The target is a lipid A deacylase from Pseudoxanthomonas. The site lies mainly on a face of its beta strands, where aromatic and aliphatic side chains sit beside a few polar ones, and extends onto nearby loops.

Target sequence: MPAGHPLPTHASSLFLFSRAAPRWLLGALLAIACTPAVAAEPRTAWYVQGGVAEDAQSLTVGASRDWRWEKQYRYGHVSGQWQGEVGRWHSDSENSTQLGVTPALRWRPNGWSEGWFVEGGIGVNVIFPKYDTRKKEFSTTFNFGDHIALGKRFGNDDQHEWSLRFQHFSNARIKRPNPGENFLQFRYTHRL

Starting design, a 64-residue minibinder: DDDDDDVVDLFFDAFFEALAEDLGLNGDEKPFLKFILKKSKKNFKTPLKFLKKFLKKFGFKKFF

The binder meets the site with two helices. Below, residues numbered up to 64 are the binder's, and higher numbers are the target's. Each mutant is made from, and compared with, the best design so far, called the baseline. All structures and binding effects are computed, and none has been tested by experiment.

## Mutant 1

In the first helix, Phe15 packs against target Pro103, Ala104, Leu105 and Ile122. What does F15M do?

Result: Computed binding goes up sharply, and this becomes the baseline. Met15 touches the same residues, while binder Ala18 gains target Trp67 and Asn43 changes hydrogen-bond partners. A flexible chain may fit this hydrophobic patch more comfortably than a rigid ring.

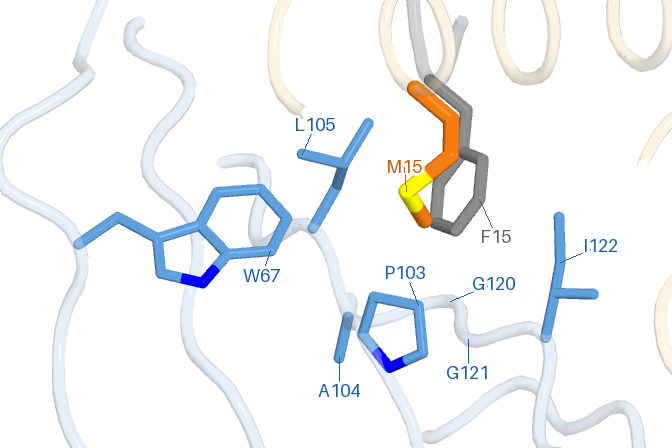
F15M near target Pro103, Ala104, Leu105 and Ile122, with the old side chain gray, the new one orange and target residues blue. In every panel, a dashed line is a polar contact in that particular model; the text follows the consensus of the predictions, so the two can differ.

## Mutant 2

Pro47, in the second helix, rests on target Asp146, His147, Ile148 and Phe166. How does P47I fare?

Result: The mutant is a poorer predicted binder and is dropped. Ile47 reaches His168 but loses His147, and binder Glu21, Lys39 and Asn43 lose packing contacts. Branching close to the backbone may be awkward here.

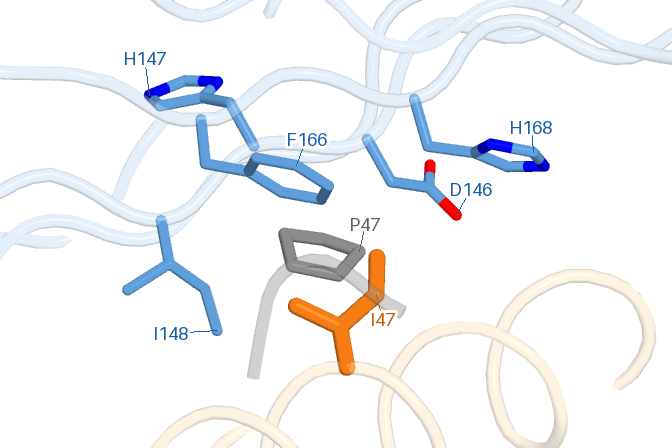
P47I with target Asp146, His147, Ile148, Phe166 and His168.

## Mutant 3

Ala14 of the first helix only grazes target Trp69, Tyr73 and Leu105. What follows from A14I?

Result: The substitution is predicted to be beneficial and is kept. Ile14 packs against all three, probably filling hydrophobic space that a methyl group leaves open.

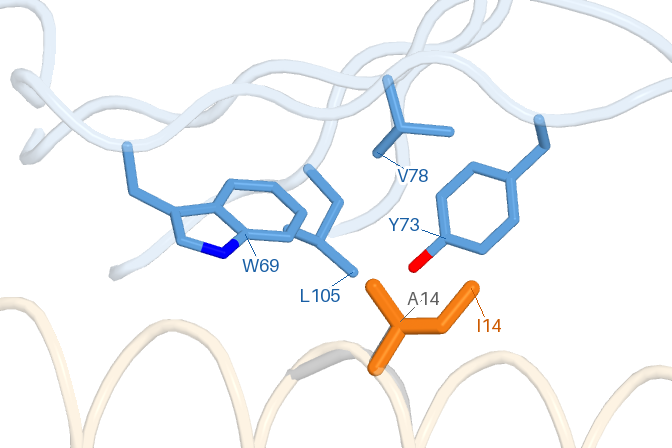
A14I with target Trp69, Tyr73, Val78 and Leu105.

## Mutant 4

Asn43 hydrogen-bonds to target Asp146 and His168, Thr46 touches Phe166 and His168, and Pro47 sits against Asp146 through Ile148 and Phe166. What is the effect of N43E+T46V+P47N?

Result: This mutant is inferior by the score, so the baseline stays. Glu43 bonds to Ser170 and touches Ala172, Val46 has no steady contact, and Asn47 touches only His168. Lost packing at 47 is a plausible cause, but the three effects cannot be separated.

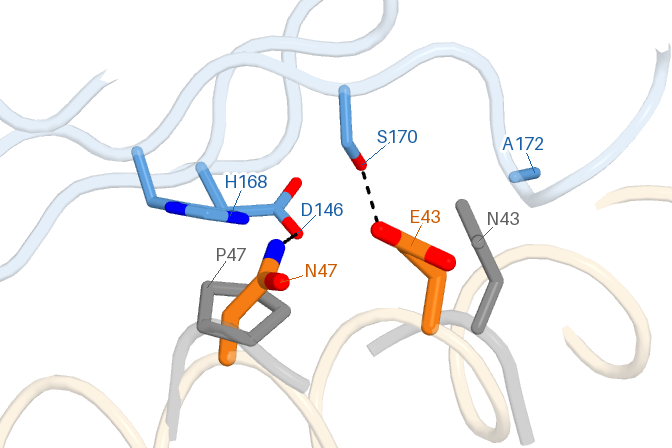
N43E+P47N with target Asp146, His168, Ser170 and Ala172, the old binder overlaid on the new pose.

## Mutant 5

Pro47 still lies on target Asp146, His147, Ile148 and Phe166. How does P47L compare?

Result: Computed binding goes up, and Leu47 joins the baseline. It keeps all of proline's partners and adds Gln167 and His168. Leucine branches farther from the backbone than isoleucine and favors helices, which may explain their different outcomes.

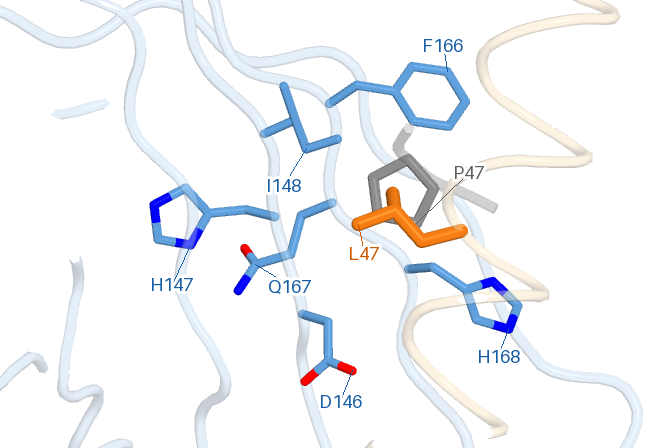
P47L with target Asp146, His147, Ile148, Phe166, Gln167 and His168.

## Mutant 6

One turn along, Phe50 packs on target Phe166, His168 and Asn182. What happens with F50L?

Result: The substitution is predicted to be neutral and is not kept. Leu50 retains Phe166 and His168 but loses Asn182, suggesting that the ring is dispensable.

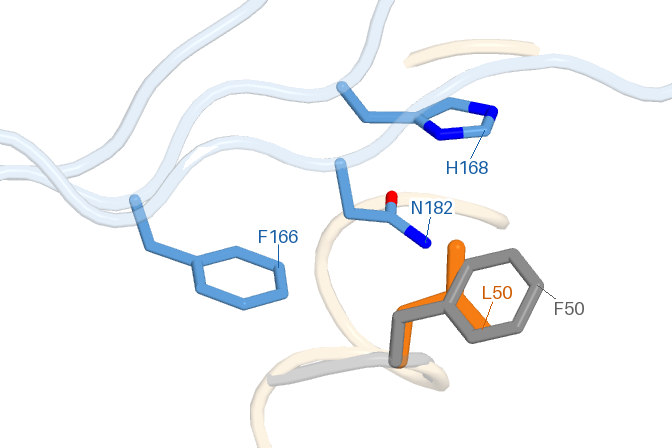
F50L with target Phe166, His168 and Asn182.

## Mutant 7

Thr46 now touches only target His168. What comes of T46V, which swaps its hydroxyl for a methyl?

Result: Computed binding holds about level, and Thr46 stays. Valine, similar in shape, makes the same contact, so the hydroxyl seems to add little.

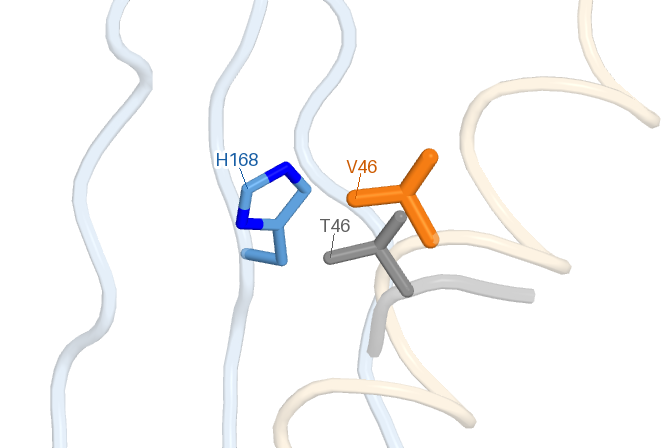
T46V beside target His168.

## Mutant 8

Phe50 lies against target Phe166, His168 and Asn182. How does the small, polar replacement F50N fare?

Result: The mutant is comparable by the score, and Phe50 remains. Asn50 packs on Phe166 and Asn182 and hydrogen-bonds to His168 and Asn182. This partly polar spot appears to accept either kind of side chain.

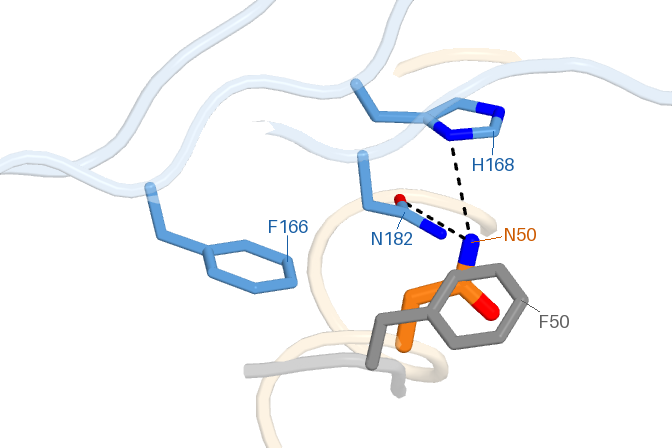
F50N with target Phe166, His168 and Asn182.

## Mutant 9

Asp22 touches target Trp67 and bonds to the backbone of Arg68 and Trp69. Ser40 and Asn43 both touch Phe144 and bond to Asp146, and Asn43 also bonds to Ser170 and the His168 backbone. What does D22E+S40F+N43D do?

Result: It is a better predicted binder, and all three substitutions carry forward. Glu22 keeps the old contacts, while Phe40 spreads over Ile122, Gly123, Val124 and Phe144. Asp43 retains the Ser170 bond but sits near the like-charged Asp146. The added hydrophobic packing may outweigh the lost hydrogen bonds, though no mutant isolates Phe40.

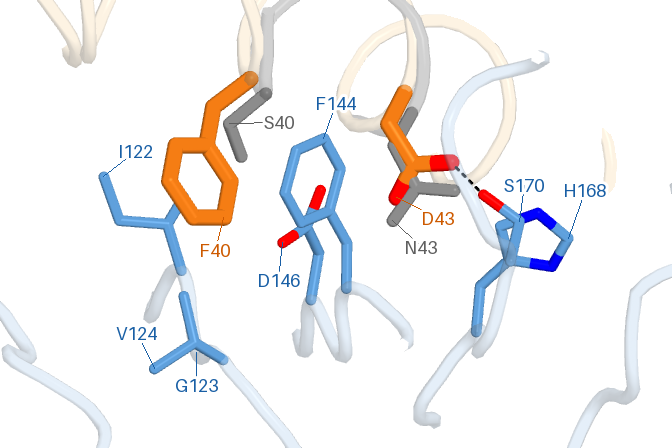
S40F+N43D with target Ile122, Gly123, Val124, Phe144, Asp146 and Ser170.

## Mutant 10

Farther along the second helix, Phe54 packs on target Phe166 and Leu184. What is the effect of F54M?

Result: Computed binding is essentially unchanged, so Phe54 stays. Methionine reaches both partners, apparently supplying enough hydrophobic surface.

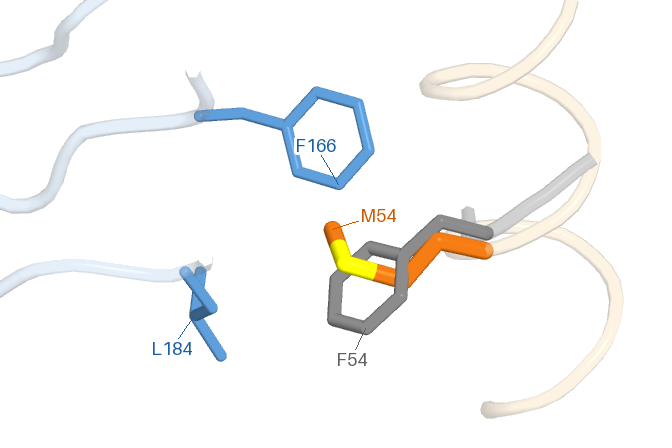
F54M with target Phe166 and Leu184.

## Mutant 11

Asp43 touches target Phe144, bonds to Ser170 and lies near Asp146. How does D43H compare?

Result: It is predicted to be neutral and is set aside. His43 keeps Phe144 and the Ser170 bond, adds Ala172 and removes the pairing of negative charges. That repulsion may therefore cost little.

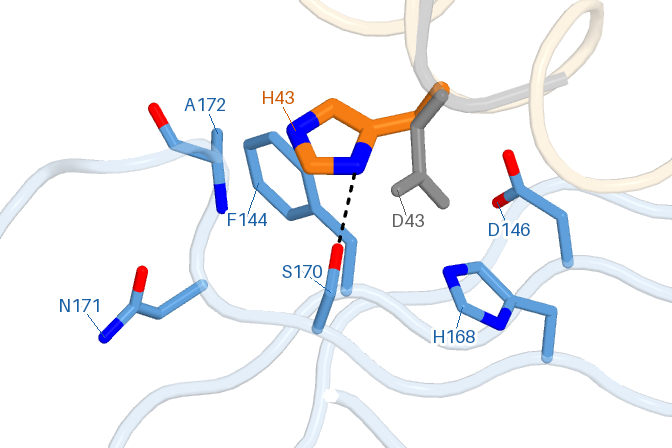
D43H with target Phe144, Asp146, Ser170 and Ala172.

## Mutant 12

Ile14 packs on target Trp69, Tyr73 and Leu105, and Glu17 forms a salt bridge with Lys71. Phe44 contacts Ile122, Asp146 and Ile148. What follows from I14L+E17R+F44Q?

Result: Computed binding goes down steeply, and the baseline stands. Leu14 keeps only Tyr73, Arg17 loses the salt bridge, and Gln44 merely brushes Asp146. Binder Leu47, Leu48 and Phe50 also lose contacts. Charge reversal and reduced packing could both contribute, in unknown shares.

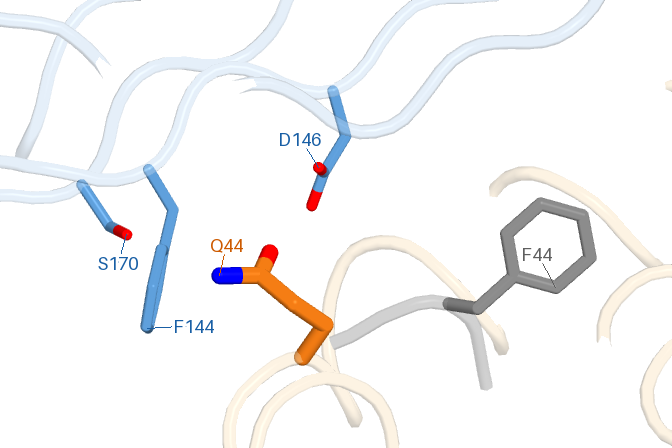
F44Q with target Phe144, Asp146 and Ser170, the old binder overlaid on the new pose.

## Mutant 13

Phe12 touches target Ile122, Leu47 spans Asp146 through Ile148 plus Phe166 and His168, and Phe50 meets Phe166, His168 and Asn182. How does F12A+L47V+F50Y fare?

Result: The combination is predicted to be deleterious and is discarded. Ala12 makes no steady contact, Val47 loses His147 and Phe166, and Tyr50 keeps phenylalanine's partners. The two smaller side chains are the likelier causes, though neither is tested alone.

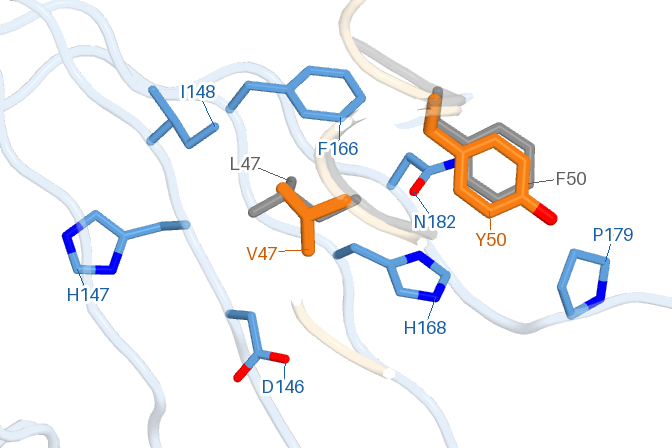
L47V+F50Y with target His147, Ile148, Phe166, His168 and Asn182.

## Mutant 14

Thr46 still touches target His168. What does T46V do now that the baseline has Glu22, Phe40 and Asp43?

Result: The two designs are about equal by the score, and threonine is retained. Val46 again packs on His168, consistent with an unimportant hydroxyl.

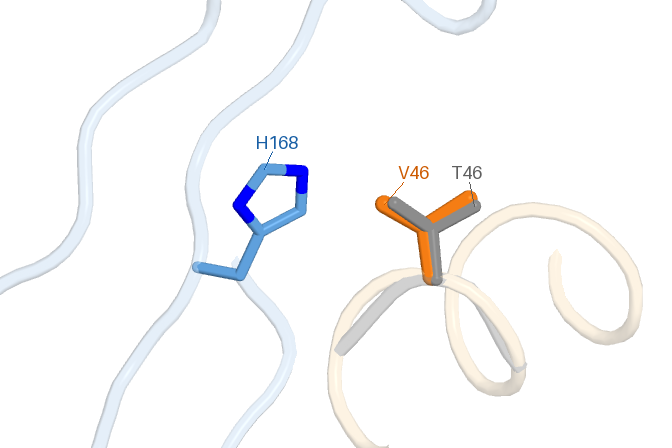
T46V beside target His168, the old binder overlaid on the new pose.

## Mutant 15

Ala18 sits against target Trp67 and Trp69, Glu22 touches Trp67 and bonds to the Arg68 and Trp69 backbone, and Thr46 meets His168. What comes of A18W+E22I+T46L?

Result: This is a far poorer predicted binder and is not kept. Its placement on the target is too uncertain for contacts to be read. Tryptophan may crowd the space at 18, and isoleucine's side chain cannot hydrogen-bond, but both explanations are conjecture.

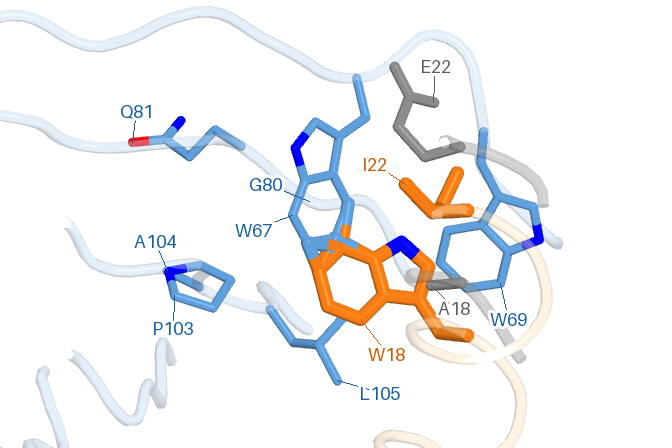
A18W+E22I with target Trp67, Trp69, Pro103 and Leu105.

## The final design

The best design is mutant 9, which carries A14I+F15M+D22E+S40F+N43D+P47L. It is a far better predicted binder than the start, with a confidently modeled interface.

Final sequence: DDDDDDVVDLFFDIMFEALAEELGLNGDEKPFLKFILKKFKKDFKTLLKFLKKFLKKFGFKKFF

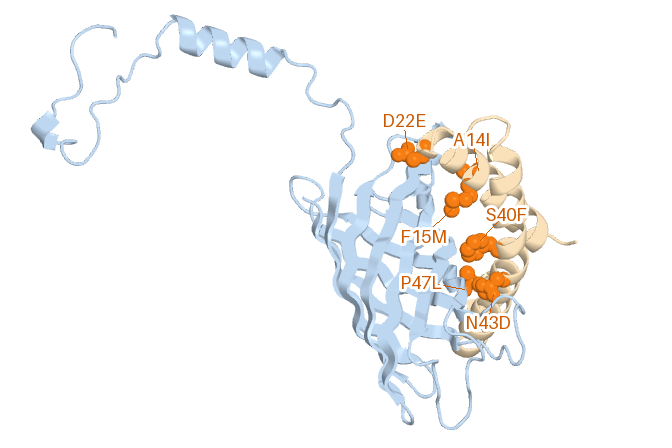
The final complex, with the target pale blue, the binder pale orange and side chains that differ from the start as orange spheres.

## What the target wants

The predictions favor well-fitted hydrophobic side chains on both helices. On the first, these are isoleucine at 14 against target Trp69, Tyr73 and Leu105, and methionine at 15 against Pro103 through Leu105 and Ile122. Binder Phe11, Phe12 and Leu19 extend this surface, while acidic residues at 17 and 22 engage target Lys71 and the Arg68–Trp69 backbone.

On the second helix, the predictions favor leucine at 47, between target Ile148, Phe166 and His168. Phenylalanines at 40 and 44 cover the region around Ile122, though their support comes only from combined substitutions. Other positions are more permissive: 43 takes aspartate or histidine, 46 threonine or valine, 50 phenylalanine, leucine or asparagine, and 54 phenylalanine or methionine.

The models disfavor isoleucine at 47. Combined mutants also suggest, less firmly, avoiding valine or asparagine at 47, alanine at 12, a positive charge at 17, a bulky residue at 18, a nonpolar one at 22 and a polar one at 44.